The target was a NIPSNAP domain-containing protein from a Chloroflexota bacterium. The site lay across a helical surface and neighboring strands, where glutamates sit among tryptophans and other nonpolar side chains.

Target sequence: MGEYCSVRVWHLKTGASTAELEVLAASGIAEMHRWIPGLQQLSLVRLPQAQYLMISVFSSYQAYTFWRQVEEEGPDYWERYASVLMHWEQLVRLADEFHGDFIPLQHSPDLEREEPRKSI

Starting nanobody: QVQLQESGGGLVQAGGSLRLSCAASGNILSRYSMGWYRQAPGKEREFVAGILASYTLYADSVKGRFTISRDNAKNTVYLQMNSLKPEDTAVYYCAADRVHFFDSYWGQGTQVTVSS

Modelled complex:
């Protein structure tokens, strides 16, 4: 089984600060996910119209479903991260959610760095 | 299906106290962020106080005057409101929400009126 991706679409609430949201994401949301088995990438994308994407890539579907179970039924998760979760709630609302197989199409940056140069 | 029922609203003089209750029709308090919101006429609904697990959060306008608490055995959330001001006049709503899910629930509201 290949890698699995989750995408959440967040809308910034009226009056909420983009700077505050991005600080909370970098310090709080990232910290919440540091211990999650199989999480390989976590990214926040700023979009037009006060929207953000949170993109998570997991090593497998099973890693994704374990993370979902922790979010739904994990009292230690809620106790440990309640402050982050509640502050996040005050800044954004969940507008949409997608998940599916992750299919990378891009060459590595090292290949781009080695792109042919003009001969002298 | 989850239902939320607020009670405890009423008329009170400035400086007085009220306690609001929110009874939930299901054992959900430990799994949801529970909160109080209020809406004055002509204004947008605003956050007042919230509780998730043992963590509490307050709007700056009520910090030090209002206290949110829960009783899991009674499946009930409370808002103790002290030192009430005319500016606290609003319909108060109880809400249950999970930030990473689309399942949120709202009560019908209870009126709080603070006379000067």
């Amino acid at each position: 089984m290949g890698e699995y991706c989750s995408v959440r679409v967040w809308h910034l609430k009226t009056g909420a600060s983009t700077a505050e949201l991005e600080v909370l994401a970098a310090s709080g949301i990232a910290e919440m996910h540091r211990w999650i088995p199989g999480l390989q990438q976590l990214s926040l994308v700023r979009l037009p119209q006060a929207q953000y994407l949170m993109i998570s890539v997991f090593s497998s579907y099973q890693a994704y479903t374990f993370w979902r179970q922790v979010e739904e039924e994990g009292p230690d998760y809620w106790e440990r991260y309640a402050s982050v979760l509640m502050h996040w709630e005050q800044l954004v609302r969940l507008a949409d959610e997608f998940h599916g197989d992750f299919i990378p199409l891009q060459h590595s940056p090292d290949l781009e760095r080695e792109e042919p140069r003009k001969s002298i | 299906q989850v239902q939320l029922q607020e009670s405890g609203g009423g008329l009170v003089q400035a400086g007085g106290s009220l306690r609001l209750s929110c009874a939930a029709s299901g054992n959900i308090l430990s799994r949801y962020s529970m909160g109080w919101y209020r809406q004055a006429p002509g204004k947008e609904r605003e956050f007042v106080a919230g509780i998730l697990a043992s963590y509490t959060l307050y709007a700056d306008s009520v910090k030090g005057r209002f206290t949110i608490s829960r009783d899991n055995a009674k499946n009930t959330v409370y808002l103790q409101m002290n030192s009430l001001k005319p500016e606290d006049t609003a319909v108060y709503y109880c809400a249950a929400d999970r930030v990473h899910f689309f399942d949120s629930y709202w009560g019908q509201g209870t009126q709080v009126t603070v006379s000067s």

All structures and outcomes here were computed, not measured. Residues are numbered sequentially along each chain, without an antibody scheme. Each step edited the best nanobody so far, the reference, and was compared with it.

The first step made S30->R in CDR1 and D97->I in CDR3, and the binder was predicted to bind better. D97 had sat close to the target's E89, another negative charge, whereas isoleucine packed against it. R30 leaned on target W78 and made a backbone hydrogen bond to it. Either relieved repulsion or added contact could explain the gain, and both edits were kept.

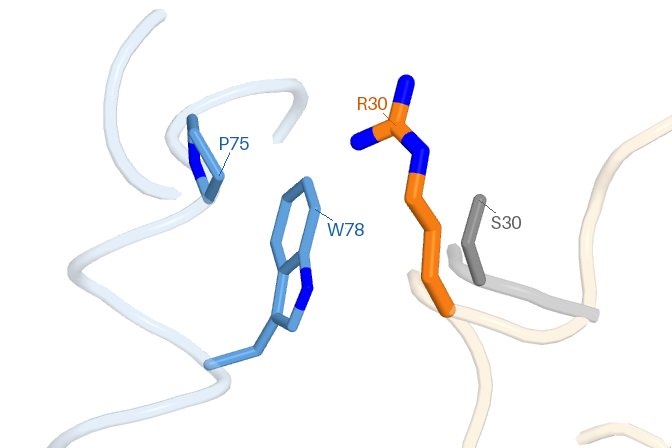
S30->R near target P75 and W78, with the old side chain gray, the new one orange and target residues blue. These views use one predicted model apiece and draw its polar contacts as dashes; the text counts only contacts that most of the models share.

With R30->L and I97->Y, predicted engagement faded sharply. Leucine gave up the hydrogen bond to target W78 and only grazed it. Tyrosine gained a hydrogen bond to target E89, but that did not rescue the pair, and the reference stood.

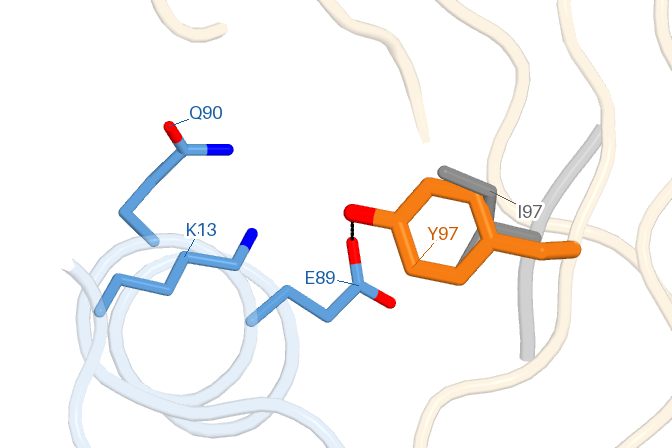
I97->Y with target K13, E89 and Q90.

L52->A in CDR2 and F101->P in CDR3 were predicted to strongly disfavor complex formation. L52 had rested on target A82, L85 and M86, and F101 on target E71 and E72. The variant could not be placed reliably, so lost packing is only a plausible explanation. Neither edit was kept.

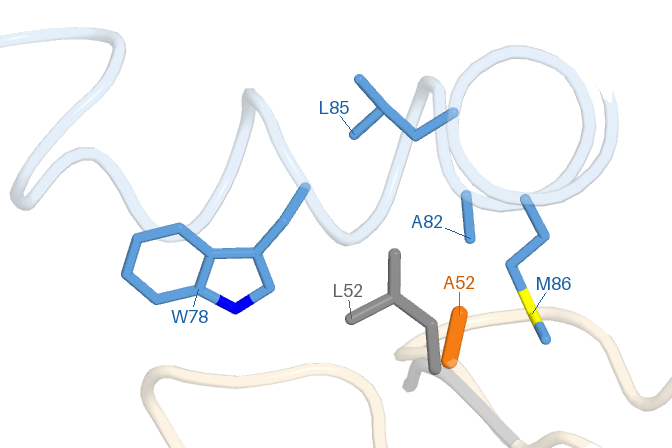
L52->A laid onto the reference pose, with target W78, A82, L85 and M86.

When G50->S in CDR2 was paired with F101->G, the binder was expected to bind far worse. Serine merely brushed target M86 and Q90, while glycine removed the ring that had covered target E71 and E72. The binder's I97 and V99 also lost contacts, suggesting a wider disturbance of CDR3. The pair was dropped.

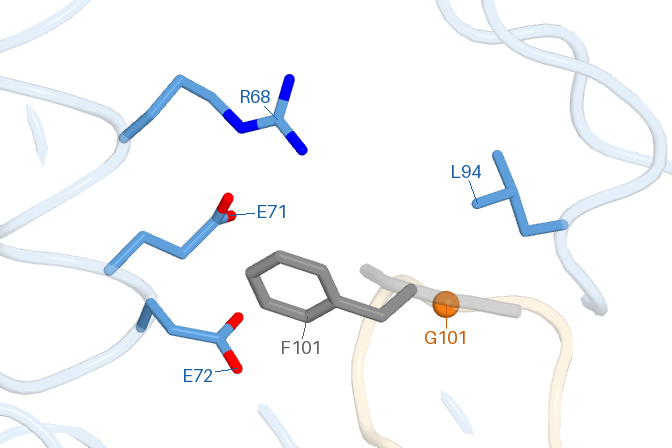
F101->G with target R68, E71, E72 and L94.

For the variant with G50->Y and Y55->N, both in CDR2, modelled engagement was much weaker, and the reference stayed. Y55 had spanned target A82, S83, M86 and H87, a patch asparagine is probably too small to cover, and tyrosine at 50 may have crowded its surroundings. There was no dependable pose to check either idea.

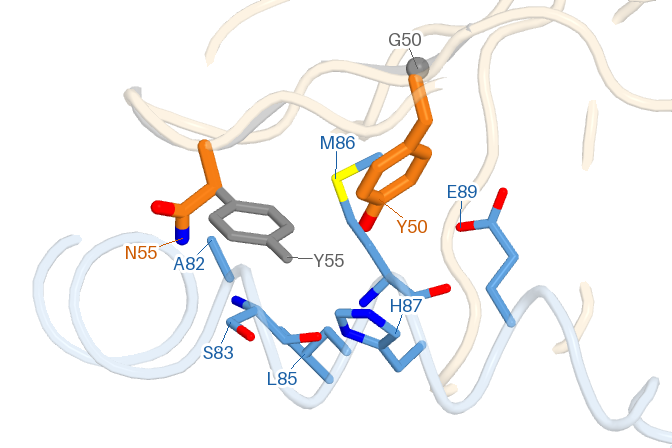
Y55->N and G50->Y laid onto the reference pose, with target A82, S83, L85, M86, H87 and E89.

R98->K and F101->L, both in CDR3, were computed to disfavor the complex heavily. Lysine kept the positive charge but lost arginine's salt bridge to target E72. Leucine only skimmed target E71, E72 and their neighbors. Two conservative-looking edits thus seem to have loosened the hold on the same spot, and both were discarded.

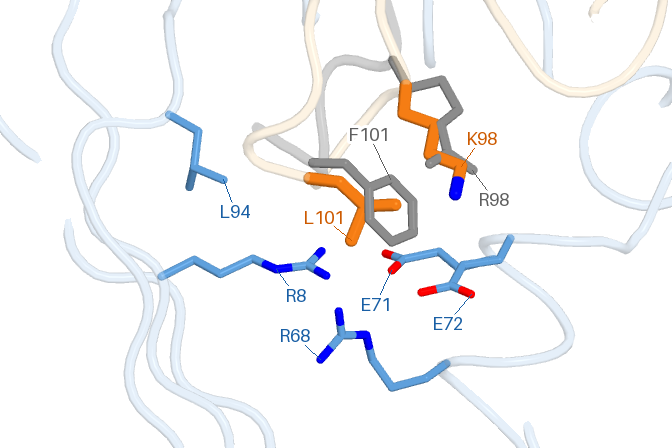
F101->L and R98->K with target R8, R68, E71, E72 and L94.

With G50->Y and the CDR3 edit F102->R, the binder was predicted to bind far worse. F102 had lain along the target from L94 to E97. The variant's placement was uncertain, so contacts could not show which edit did the damage, though both variants carrying Y50 had now lacked a reliable pose. The reference was unchanged.

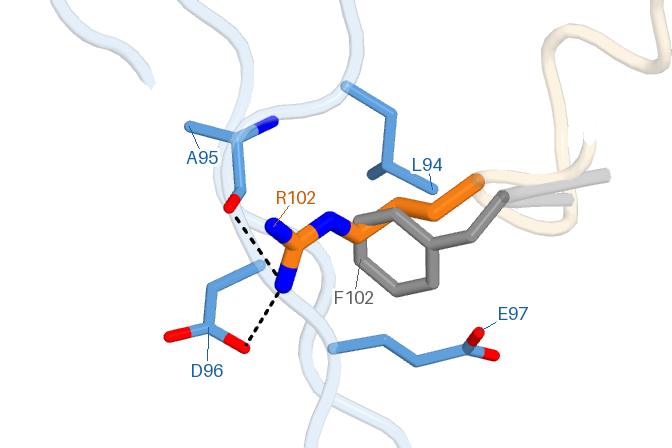
F102->R with target L94, A95, D96 and E97.

After A53->G in CDR2 and H100->L in CDR3, predicted engagement remained about steady. Glycine lost most of alanine's contact with target E79, although the binder's S54 picked up hydrogen bonds to that residue. Leucine preserved the backbone hydrogen bond to target R8 and the packing against R8, W10 and E71, and also reached L85. Gains and losses may have cancelled, and the edits were not adopted.

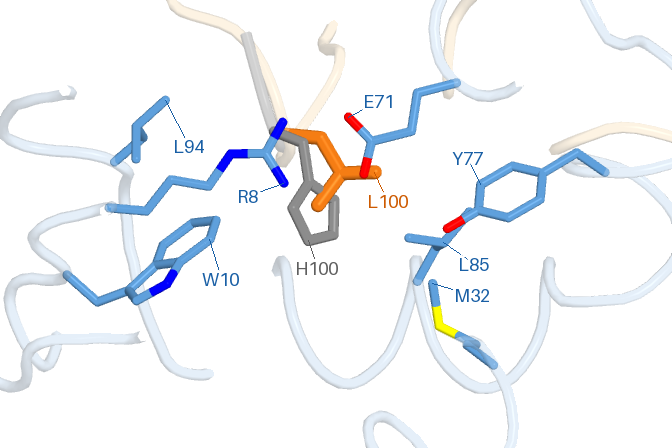
H100->L with target R8, W10, M32, E71, Y77, L85 and L94.

Y55->W and F101->Y were expected to make complex formation much less favorable. Both positions stayed aromatic, but each side chain grew, one over the target helix from A82 to H87 and the other beside target E71 and E72. Perhaps one of these spots has little spare room, though no trustworthy pose emerged to show it. The pair was set aside.

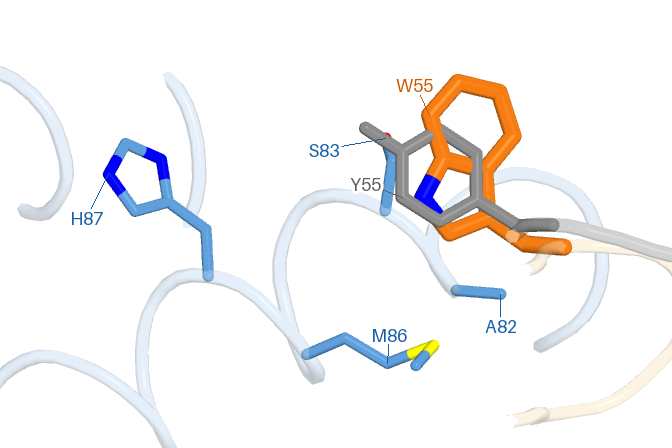
Y55->W with target A82, S83, M86 and H87.

Given S33->N in CDR1 and F101->E, the binder was predicted to bind far worse. Asparagine traded serine's hydrogen bond to target E89 for contact with M86. Glutamate put a negative charge next to target E72, probably replacing useful packing with repulsion. Neither edit went forward.

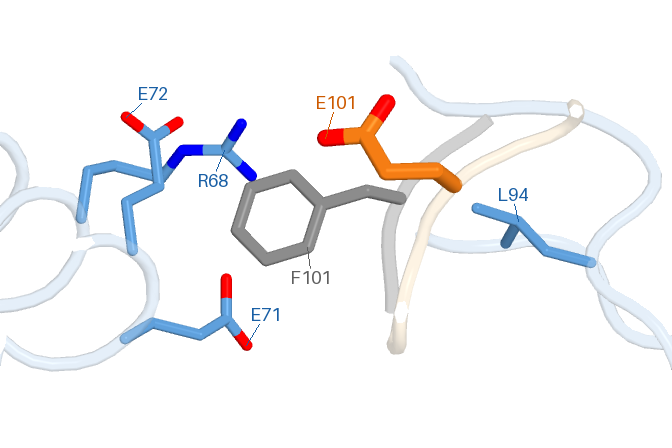
F101->E with target R68, E71, E72 and L94.

With F101->L and F102->W, modelled engagement fell steeply, leaving the reference in place. The local changes looked too modest to explain this, since leucine still lay against target E71 and E72 and tryptophan covered L94 to D96, missing only E97. Elsewhere, however, the binder's R98 lost its salt bridge to target E72 and its V99 lost contact with target W88, so the loop may have shifted.

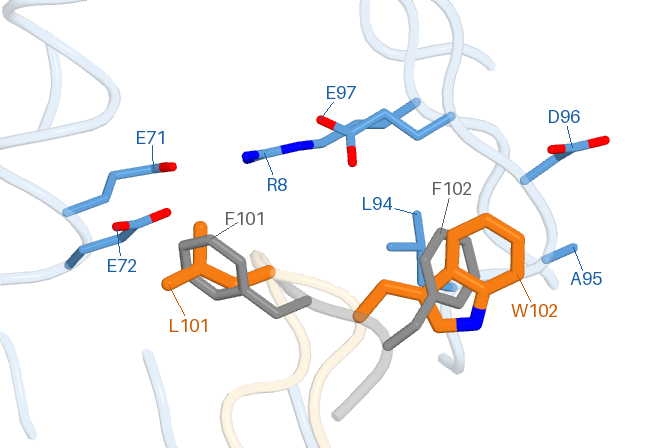
F102->W and F101->L with target R8, E71, E72, L94, A95, D96 and E97.

H100->L and S104->E, both in CDR3, were predicted to favor complex formation. Leucine again kept histidine's contacts and added target L85, a natural partner for a nonpolar side chain. Position 104 made no lasting contact before or after. Because H100->L had brought no net gain alongside A53->G, the credit cannot go to leucine alone. Both edits entered the reference.

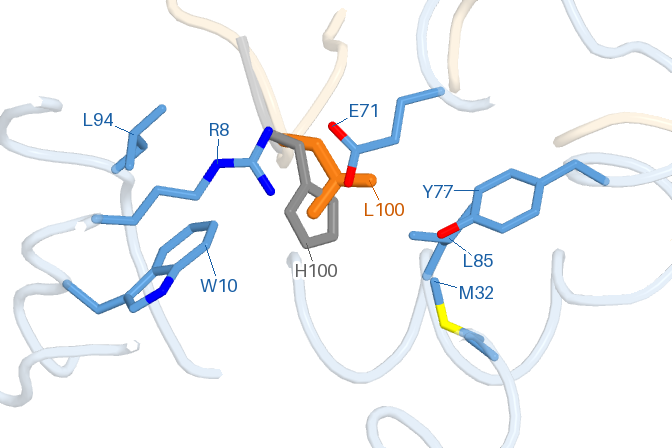
H100->L among target R8, W10, M32, E71, Y77, L85 and L94.

When F102->G and D103->E were made in CDR3, the binder was expected to bind better. Glycine surrendered the packing along target L94 to E97, retaining only a light touch on L94, and neither acid at 103 engaged the target steadily. The contacts do not explain the gain, though glycine might let the loop settle more comfortably. This variant became the reference.

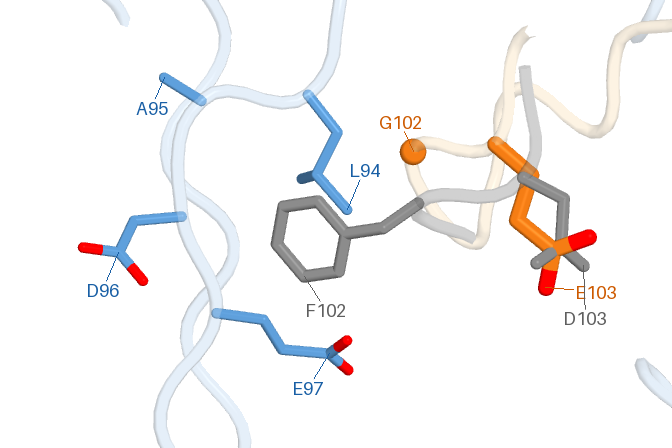
F102->G and D103->E with target L94, A95, D96 and E97.

For the L100->N and G102->R variant, predicted engagement faded. Asparagine formed a hydrogen bond to target E71 but lost W10 and L85. Arginine added packing, a hydrogen bond to the backbone of target A95 and a salt bridge to D96. The nonpolar contacts at 100 may have been worth more than all these additions, or bulk at 102 may have carried its own cost. Both edits were dropped.

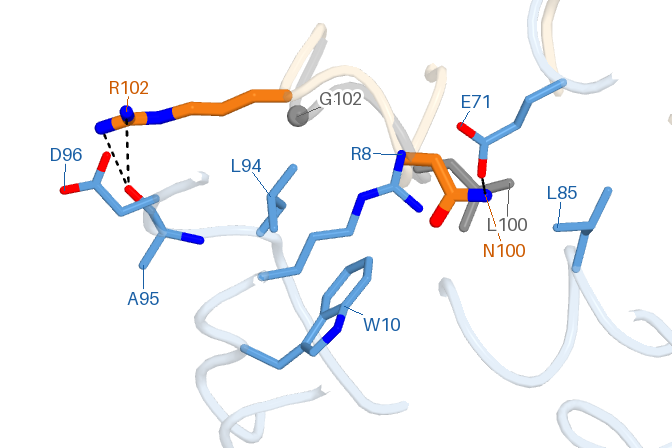
L100->N and G102->R with target R8, W10, E71, L85, L94, A95 and D96.

G50->R and I97->T were computed to disfavor complex formation. Each offered target E89 a polar partner, arginine through a salt bridge and threonine through a hydrogen bond. Meanwhile the binder's framework Y37 lost its hydrogen bond to target Q90, and its L57 moved from target M86 and H87 to Q90. Making room for arginine may have displaced these neighbors. The reference held.

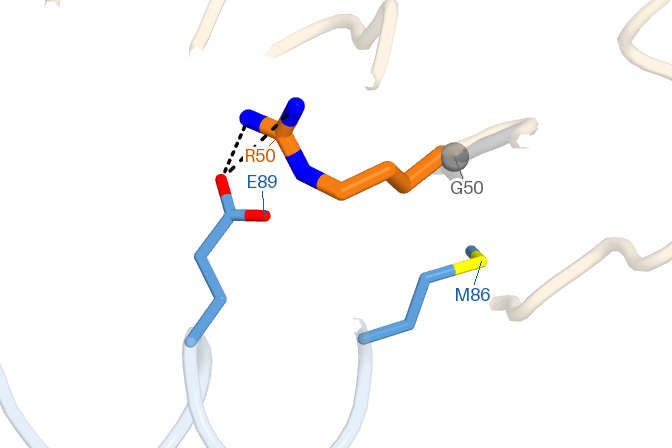
G50->R with target M86 and E89.

With S33->T and L52->I, the binder was predicted to bind worse. Threonine retained the hydrogen bond to target E89 and added packing, but isoleucine no longer reached target L85, and the bond from binder Y37 to target Q90 disappeared again. Two side chains that branch close to the backbone may have fitted awkwardly against this helix, and they were not kept.

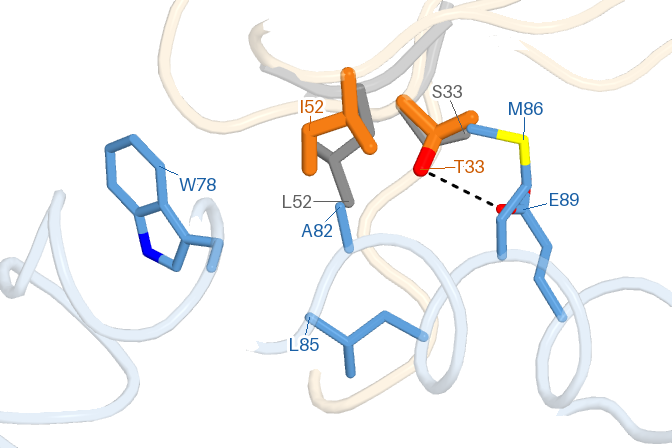
L52->I and S33->T with target W78, A82, L85, M86 and E89.

After I51->F and L52->I in CDR2, modelled engagement stayed about level. Position 51 only grazed target M86 with either side chain. This time I52 held target A82, L85 and M86 and added W78, suggesting that isoleucine can serve here, depending on its neighbors. With no clear gain, the reference remained.

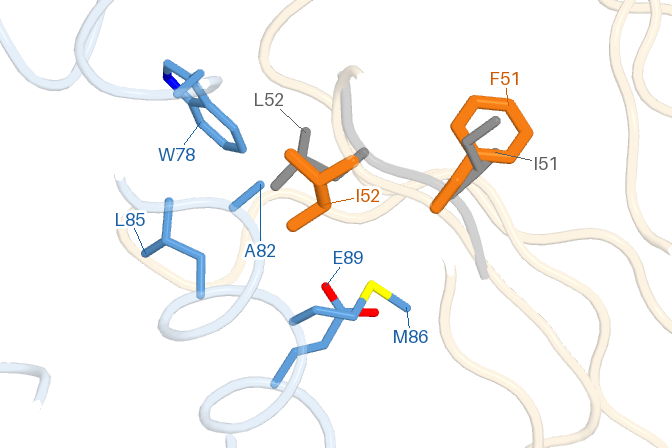
L52->I and I51->F with target W78, A82, L85, M86 and E89.

L100->Y and G102->Y were predicted to strongly disfavor the complex. Y100 lost target E71 and reached W88, while the binder's V99 lost its own contact with that tryptophan. Y102 rested on target L94. Two added rings may have crowded the loop, and neither was retained.

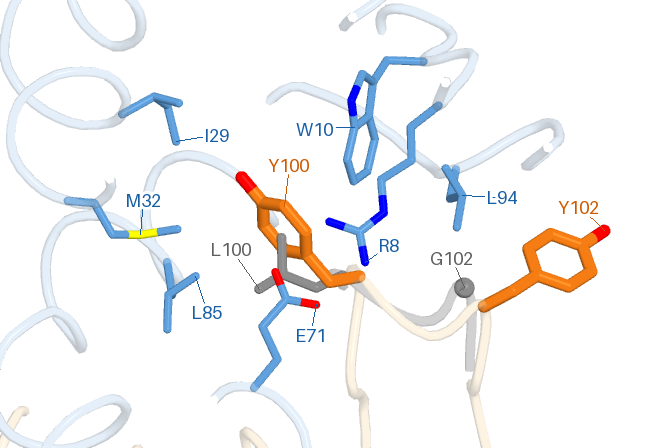
L100->Y and G102->Y with target R8, W10, I29, M32, E71, L85 and L94.

The best design overall carried S30->R, D97->I, H100->L, F102->G, D103->E and S104->E. It was predicted to bind far better than the starting nanobody, with a confidently modelled interface.

Final nanobody: QVQLQESGGGLVQAGGSLRLSCAASGNILRRYSMGWYRQAPGKEREFVAGILASYTLYADSVKGRFTISRDNAKNTVYLQMNSLKPEDTAVYYCAAIRVLFGEEYWGQGTQVTVSS

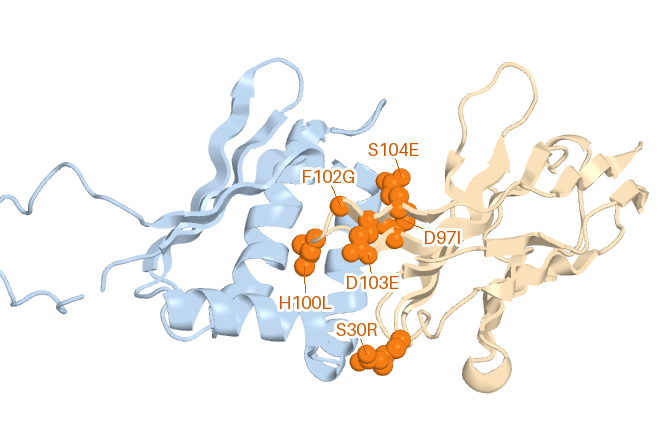
The whole final complex, with the target pale blue, the binder pale orange and side chains that differ from the start as orange spheres.

Against this target, the predictions favored a mostly nonpolar CDR3 core: isoleucine at 97 against target E89, valine at 99 on W10 and W88, and leucine at 100 reaching W10 and L85. Beside these, the binder's R98 formed a salt bridge to target E72, and its F101 covered target E71 and E72. Every variant that replaced F101 fared far worse, although each carried a second edit. Along the target stretch from A82 to Q90, the favored binder packed with L52, Y55, L57 and F47 and made hydrogen bonds through S33 and Y37.

The predictions argued against acidic side chains facing target E72 or E89, and against bulk at binder position 50. They also favored glycine at 102 in the final loop. Since all edits came in pairs, these preferences are inferences, but a new hydrogen bond or salt bridge repeatedly failed to improve predicted binding when existing packing was lost along the way.